Biochemist: The target is a winged helix DNA-binding domain-containing protein from Sphingomonas: MTNIRILTAWAHALAYITRETPVRLSVAQLAVFALAALGDRMGTPVTFTQLHDALDGAPGGAIHTTYGVFFEERRGVRNLGWLRQERSVDDLRIKWLRLTPKGAEVLDAVLRHLETGEQD

The starting antibody Fv, numbered sequentially along each chain, is: VH: EVQLVESGGGLVQPGGSLRLSCVASGFNIYYNLMNWVRQAPGKGLEWLSYIFSLLSIIYYADSVKGRFTISRDNAKNSMYLQMNSLRAEDTAVYYCVRSKLYGSKLLEEWFIESWGQGTLVTVSS VL: DIVMTQSPLSLPVTPGEPASISCRSSQSVLLYGDNRLDWYLQKPGQSPQLLIYLASNRASGVPDRFSGSGSGTDFTLKISRVEAEDVGVYYCMQTLPVYTFGQGTRLEIK

Folding the sequences together gives this model.
Amino acid sequence: MTNIRILTAWAHALAYITRETPVRLSVAQLAVFALAALGDRMGTPVTFTQLHDALDGAPGGAIHTTYGVFFEERRGVRNLGWLRQERSVDDLRIKWLRLTPKGAEVLDAVLRHLETGEQD
Amino acid sequence: EVQLVESGGGLVQPGGSLRLSCVASGFNIYYNLMNWVRQAPGKGLEWLSYIFSLLSIIYYADSVKGRFTISRDNAKNSMYLQMNSLRAEDTAVYYCVRSKLYGSKLLEEWFIESWGQGTLVTVSS
Amino acid sequence: DIVMTQSPLSLPVTPGEPASISCRSSQSVLLYGDNRLDWYLQKPGQSPQLLIYLASNRASGVPDRFSGSGSGTDFTLKISRVEAEDVGVYYCMQTLPVYTFGQGTRLEIK
Repeated sequence: MTNIRILTAWAHALAYITRETPVRLSVAQLAVFALAALGDRMGTPVTFTQLHDALDGAPGGAIHTTYGVFFEERRGVRNLGWLRQERSVDDLRIKWLRLTPKGAEVLDAVLRHLETGEQD
Repeated sequence: EVQLVESGGGLVQPGGSLRLSCVASGFNIYYNLMNWVRQAPGKGLEWLSYIFSLLSIIYYADSVKGRFTISRDNAKNSMYLQMNSLRAEDTAVYYCVRSKLYGSKLLEEWFIESWGQGTLVTVSS
Repeated sequence: DIVMTQSPLSLPVTPGEPASISCRSSQSVLLYGDNRLDWYLQKPGQSPQLLIYLASNRASGVPDRFSGSGSGTDFTLKISRVEAEDVGVYYCMQTLPVYTFGQGTRLEIK
């Protein structure tokens, strides 16, 4: 059993995220990014409302207040640019969360740390 | 041990309704992609719907969209398929199926792995 | 929905000889560099079992005589030497949203 290997991989990934994030992120915000990335990589992108329902289930939960941090920079606000919204061709009211090239690079680096920690 | 037990099949008239249940054990349906698949007698497999609670996503095949509704009750570790406006072509064995991430890699694809024994639905006058 | 078309639908084979099954999709099943296409075998009286995932990867416990190939819209399952235990119906399935099966190819011993 190598629980230490798994713990090391997890710690490496978290340390990487901490170094690459110039803003403070809550656990809920990181969960939103991870789940949105999962949906995008599965070919089944999701909306913020779907992630809110998955994580919190209650209106006014912590994650609904600050997911904008992942979008492109706005005037006077420094955002991460890891996600973008894409309108559905079938229903323009639906806004899918998609990885940007920058978000994909961050995700892939996180995944490499998870693999390296497991191997090392 | 993973187990999937379907129930609720039976004989129903065209235009009628039926609700299928699937009770899962050995894993938590919340973290797993759960499917309904059917096979008409002497015919091929037809995927119908899945629900993935972790992402709050639901998808339906065109053949059942608008007539069938997938749902779940996480407290009972159970999944359901509400079937309305049933037609003769809906006659089949209906399977509850869990998809599993193959290879244990984070970005590997979900594939259909664990099947229940099925419940027969017959739509006949 | 993406339509998956298999050929042939019936495949009688002499034991020991090769077999080949074609699967075509109505649009590309490529996503993030992976072909989202799996192959399943349903043996008589059994639930389907995974043979090949992501077009070319053998699932655990699947004999080396099974191989998958193809890209985009055209895929092939090959059995280098058919054995009696290989009898059943072979399905391709694409795993983009929404999943779809091919019609199935019934392999029979002649």

Structural biologist: All the structures and outcomes here are computed predictions, with no experimental check.

Biochemist: How does the first candidate, heavy L54->F/W110->F with light R36->Y, compare with the start?

Structural biologist: It ranks far lower. At the start, heavy L54 rests against target L35, heavy W110 against target M42, and light R36 hydrogen bonds to that methionine's backbone. Afterward the antibody cannot be placed reliably, so no single change can be blamed. The start remains the baseline.

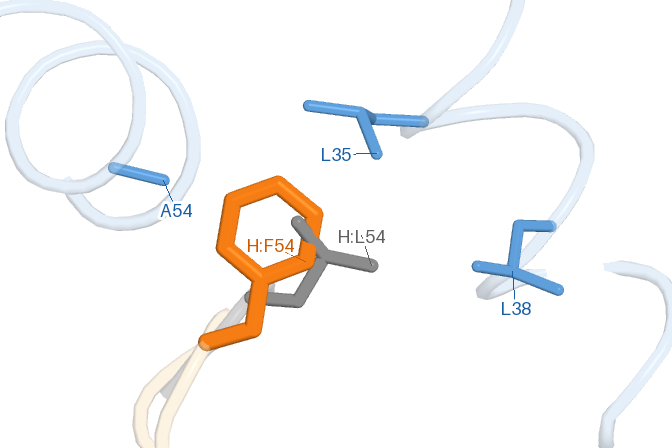
Heavy L54->F near target L35, L38 and A54, with the old side chain gray, the new one orange and target residues blue. Here and below, any dashes link polar atoms that lie close in one sampled model; some don't hold up in repeat predictions, and the text doesn't count them.

Biochemist: What about heavy L107->W with light P97->T?

Structural biologist: That pair is predicted to bind much worse. In the baseline, heavy L107 grazes target R41 and light P97 sits against target T44. The candidate has no dependable binding mode, leaving it open whether tryptophan's bulk or the loss of proline's rigidity matters.

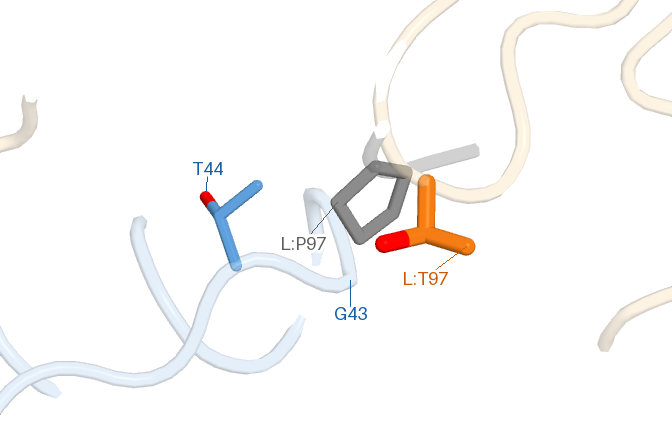
Light P97->T, overlaid on the baseline pose, near target G43 and T44.

Biochemist: And heavy Y30->M/Y50->G?

Structural biologist: It is expected to hurt badly. Heavy Y30 hydrogen bonds to the backbone of target A54, and heavy Y50 brushes target T44. Methionine lacks the hydroxyl and glycine removes a whole ring, but with the new placement uncertain, these are only possible causes.

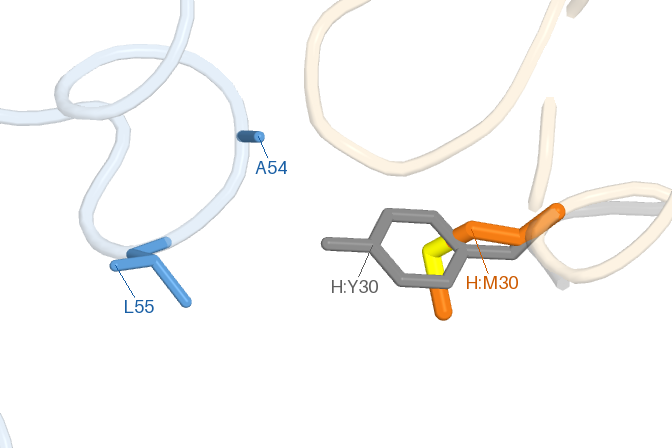
Heavy Y30->M, overlaid on the baseline pose, near target A54 and L55.

Biochemist: What does heavy I57->T/L106->I do?

Structural biologist: It ranks about level, so the baseline stays. Heavy 57 trades packing against target T44 for glancing contact with target V46 and Q50, and heavy 106 loses its hold on target L111. Neither original contact seems decisive.

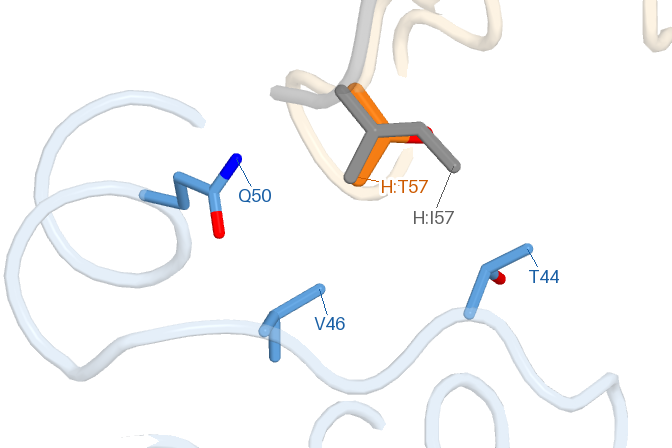
Heavy I57->T beside target T44, V46 and Q50.

Biochemist: How about heavy Y50->H with light R36->I?

Structural biologist: This is predicted to destabilize the complex severely. Isoleucine cannot reproduce the hydrogen bond from light R36 to the target M42 backbone, and histidine puts a smaller, more polar ring by target T44. No clear pose emerges. Both positions may matter, though neither is changed alone.

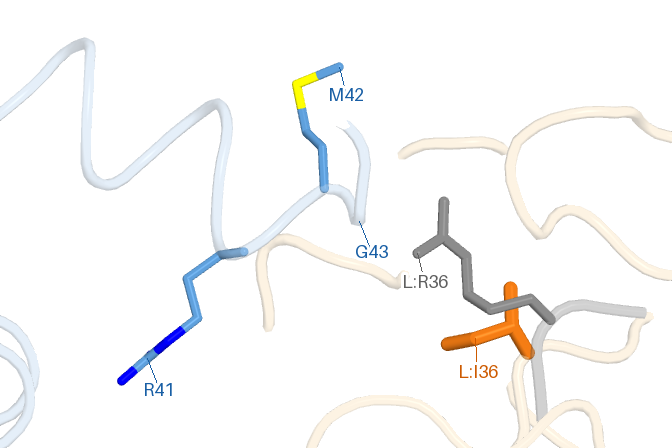
Light R36->I with target R41, M42 and G43.

Biochemist: What happens with light V98->H/Y99->R?

Structural biologist: It ranks higher and becomes the baseline. Neither CDR-L3 position steadily touches the target, before or after. Elsewhere, heavy S104 gains a hydrogen bond to target E118, heavy L106 settles against target I6 and E118, and heavy I57 loosens from target T44. The benefit looks indirect, perhaps through the way CDR-L3 supports the neighboring CDR-H3.

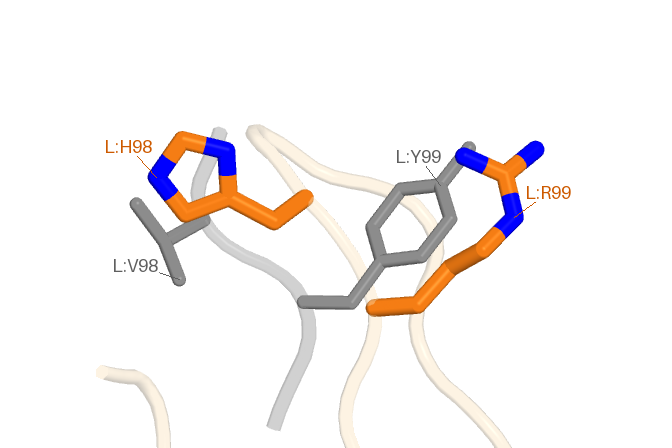
Light V98->H/Y99->R, with no target residue close enough to draw.

Biochemist: From there, what about heavy I57->T/S104->G/L106->I?

Structural biologist: Predicted binding is essentially unchanged, and the changes are not kept. Heavy G104 bonds to target E118 through its backbone, apparently making the serine hydroxyl unnecessary. Heavy I106 still meets target I6 and E118 and adds G117, while heavy 57 stays peripheral.

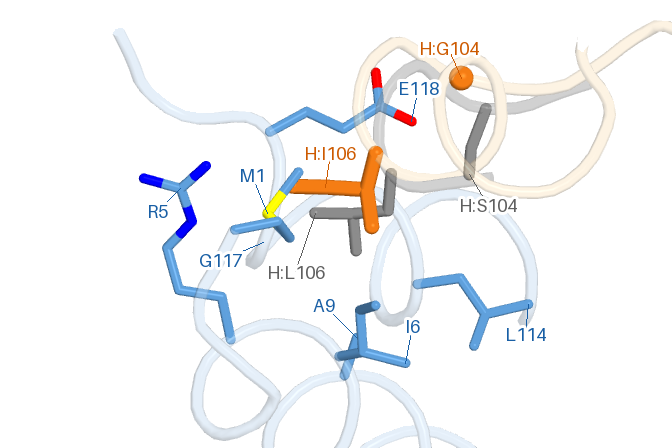
Heavy S104->G/L106->I near target I6, L114, G117 and E118.

Biochemist: And heavy Y30->L/L55->Y?

Structural biologist: That is expected to reduce affinity sharply. Leucine cannot make heavy Y30's hydrogen bond to the target A54 backbone. Heavy L55 lies against target L35 and L38, a hydrophobic patch where a larger ring with a hydroxyl may fit poorly. Without a trustworthy new pose, that remains an inference.

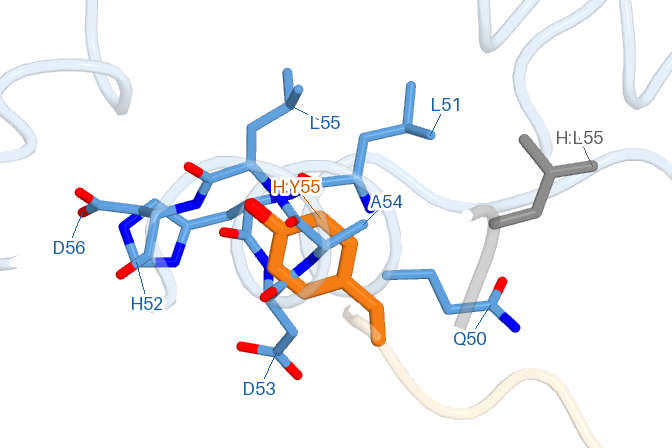
Heavy L55->Y, overlaid on the baseline pose, near target Q50 through D56.

Biochemist: How does heavy K100->G/L107->F/E109->R fare?

Structural biologist: It is predicted to bind better, and all three changes carry forward. None of the old CDR-H3 residues has a steady target contact, and afterward only heavy F107 skims target I6, so contacts don't explain the gain. Loop flexibility or the charge reversal at heavy 109 could contribute.

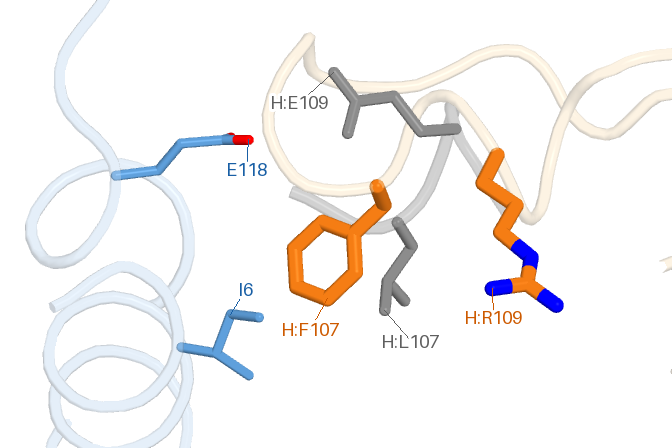
Heavy L107->F/E109->R with target I6 and E118.

Biochemist: What about heavy F52->I/L55->Q with light Y32->Q?

Structural biologist: It ranks far below the baseline. There, heavy F52 covers target L38 and M42, heavy L55 meets target L35 and L38, and light Y32 lies against target D40 and R41, hydrogen bonding to the aspartate. The candidate finds no convincing placement. Removing aromatic rings while making a hydrophobic contact polar plausibly costs too much packing.

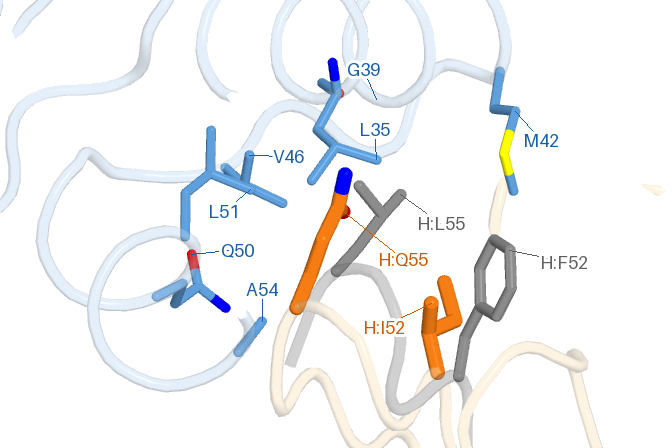
Heavy F52->I/L55->Q, overlaid on the baseline pose, near target L35, M42, V46 and Q50.

Biochemist: And heavy S104->Y with light P97->R?

Structural biologist: Expected affinity is about the same, so the baseline holds. The pose shifts, and heavy 104 leaves target E118 to hydrogen bond with target D108 and lean on L111. Light 97, previously just grazing target G43 and T44, forms a salt bridge with target E86 and contacts W96, but approaches the positive target R98. Heavy L33 and Y50 gain packing while heavy Y30, L55 and S56 lose contacts. The gains and costs seem to cancel.

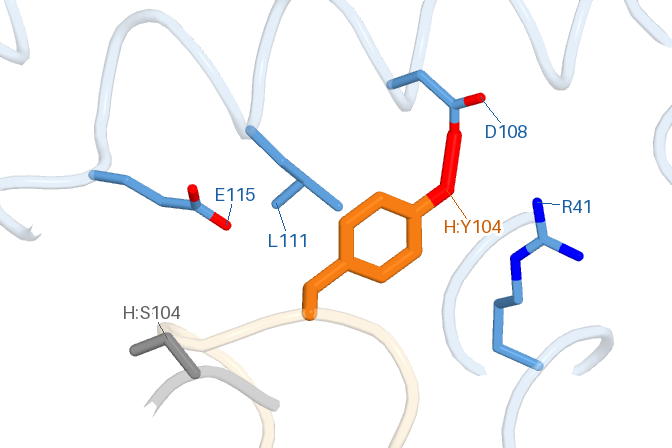
Heavy S104->Y near target R41, D108, L111 and E115, with the old binder overlaid on the new pose.

Biochemist: What does heavy L54->P/I57->N do?

Structural biologist: It is predicted to destabilize the complex greatly. Baseline heavy L54 contacts target L35, while heavy I57 lightly touches target T44, V46 and Q50. The new arrangement is too uncertain to read. Proline could distort CDR-H2, and since polar threonine is tolerated at heavy 57, polarity alone there seems an unlikely cause.

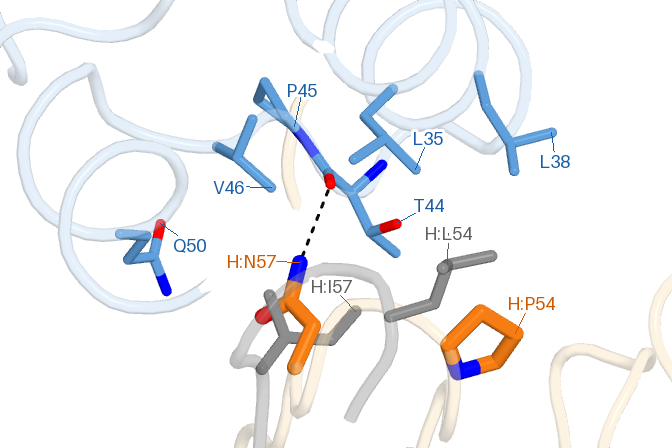
Heavy L54->P/I57->N near target L35, L38, T44, V46 and Q50.

Biochemist: How about heavy L33->I/L54->F with light L96->I?

Structural biologist: That candidate ranks lower. Heavy 33 still only brushes target M42, and light 96 loses its faint contact with target M42 and G43. Heavy F54 keeps target L35 and adds L38, and heavy I57 gains packing against target V46. The contacts give no clear reason for the drop, but extra hydrophobic contact evidently guarantees nothing.

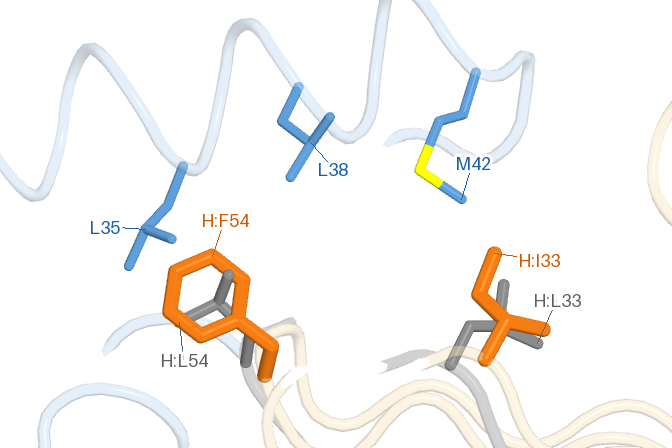
Heavy L33->I/L54->F beside target L35, L38 and M42.

Biochemist: And heavy S53->H/S56->P?

Structural biologist: Much worse binding is predicted. Heavy S56 hydrogen bonds to target Q50 through its own backbone, and to the backbones of target Q50 and A54 through its hydroxyl. Proline, with neither amide hydrogen nor hydroxyl, merely rests against them. Heavy Y30 also loses its bond to target A54, while heavy 53 stays marginal. The lost bonds probably outweigh heavy I57's renewed packing against target T44.

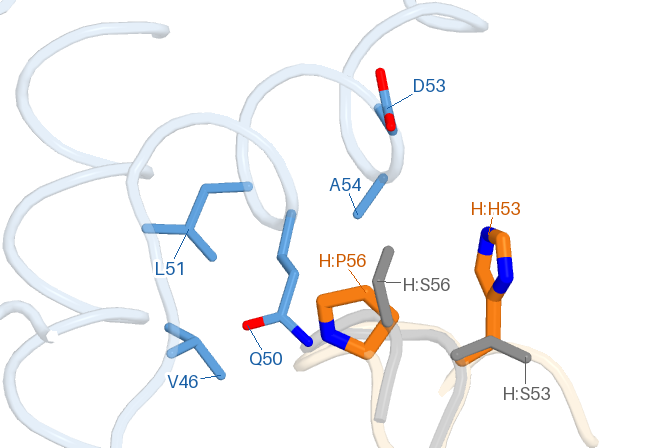
Heavy S53->H/S56->P near target Q50, D53 and A54.

Biochemist: What comes of heavy S53->F/Y59->G/F107->L?

Structural biologist: It is expected to hurt considerably. Glycine removes heavy Y59's ring from target T44, heavy 53 loses its slight touch on target A54, and light R36 no longer bonds to the target M42 backbone. Heavy 107 moves from skimming target I6 to packing against target L111, apparently without making up the difference.

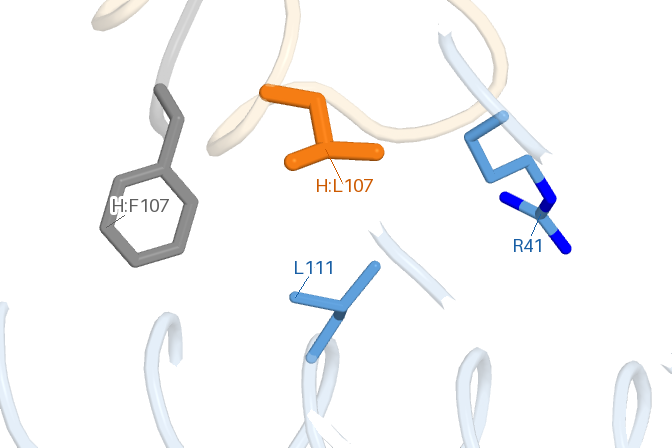
Heavy F107->L near target R41 and L111, with the old binder overlaid on the new pose.

Biochemist: What about heavy F52->Y/S56->V?

Structural biologist: That pair is expected to reduce affinity. Heavy Y52 retains the packing against target L38 and M42. Heavy V56 keeps its backbone bond to target Q50 and contacts target D53 and A54, but loses serine's side-chain bonds. Heavy I57 gains packing against target V46. The cost may come from the missing hydroxyl at heavy 56, or the added one at heavy 52 beside a hydrophobic surface.

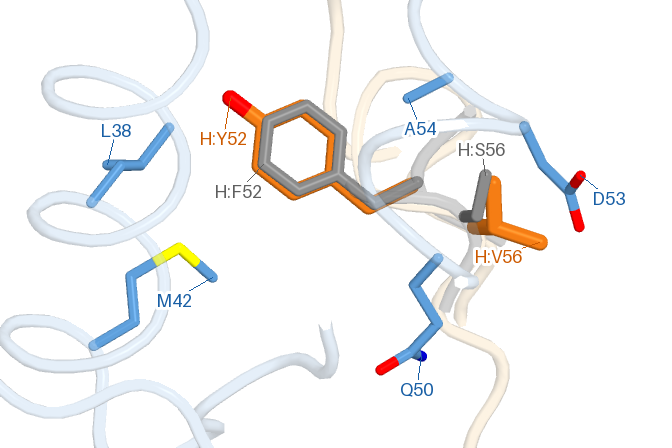
Heavy F52->Y/S56->V with target L38, M42, Q50, D53 and A54.

Biochemist: And light L96->A/P97->T?

Structural biologist: It is predicted to stabilize the complex and becomes the baseline. The old residues only graze the target's M42 to T44 stretch. In a shifted pose, the light A96 backbone and light T97 both hydrogen bond to target R98, and the threonine lies against target W96. Heavy L33 closes onto target M42 and T44, and heavy Y50 onto T44. Heavy Y30 and S56 give up their bonds to target A54 and Q50, and heavy L55 leaves target L38.

Light P97->T also appears in the much lower-ranked candidate with heavy L107->W, so its value seems to depend on the surrounding sequence, or to be masked there by the tryptophan.

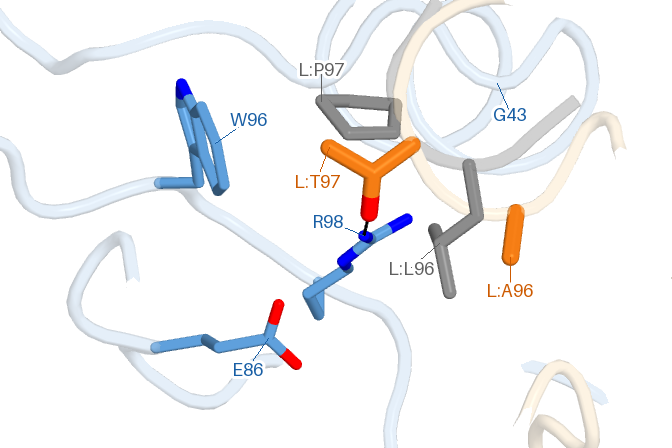
Light L96->A/P97->T near target G43, E86, W96 and R98, with the old binder overlaid on the new pose.

Biochemist: Which design is best overall?

Structural biologist: That one, carrying heavy K100->G/L107->F/E109->R and light L96->A/P97->T/V98->H/Y99->R. It ranks far higher than the start, with a confidently predicted interface: VH: EVQLVESGGGLVQPGGSLRLSCVASGFNIYYNLMNWVRQAPGKGLEWLSYIFSLLSIIYYADSVKGRFTISRDNAKNSMYLQMNSLRAEDTAVYYCVRSGLYGSKLFERWFIESWGQGTLVTVSS VL: DIVMTQSPLSLPVTPGEPASISCRSSQSVLLYGDNRLDWYLQKPGQSPQLLIYLASNRASGVPDRFSGSGSGTDFTLKISRVEAEDVGVYYCMQTATHRTFGQGTRLEIK

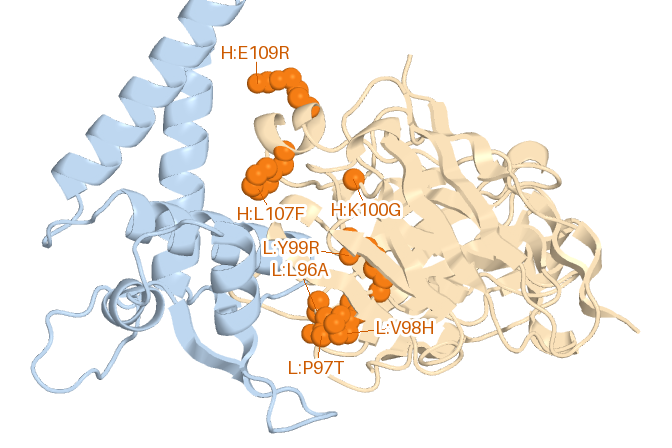
The final complex, with the target pale blue, the binder pale orange and side chains that differ from the start as orange spheres.

Biochemist: So what does this target want from a binder?

Structural biologist: The predictions favor hydrophobic cover over target L35, L38, M42 and T44. Phenylalanines at heavy 52 and 111, leucines at heavy 33, 55 and 101, and heavy Y50 and I57 supply it. Heavy L106 and F107 extend the packing to target L114 and L111.

Around that core, they favor polar partners. Light Y32 hydrogen bonds to target D40, light R36 forms a salt bridge with it, and heavy R109 pairs with target E118. In CDR-L3, small residues at light 96 and 97 bond to target R98, while light H98 and R99 engage the backbone of target G43 and M42. Several of these residues have no steady target contact when introduced, so positions just outside the interface deserve attention.

The predictions disfavor candidates that put proline into CDR-H2, strip rings from heavy 50, 52 or 59, make heavy 55 more polar, or replace heavy Y30 or light R36. Those changes all come with others, so each caution applies to a combination, with the individual cost unresolved.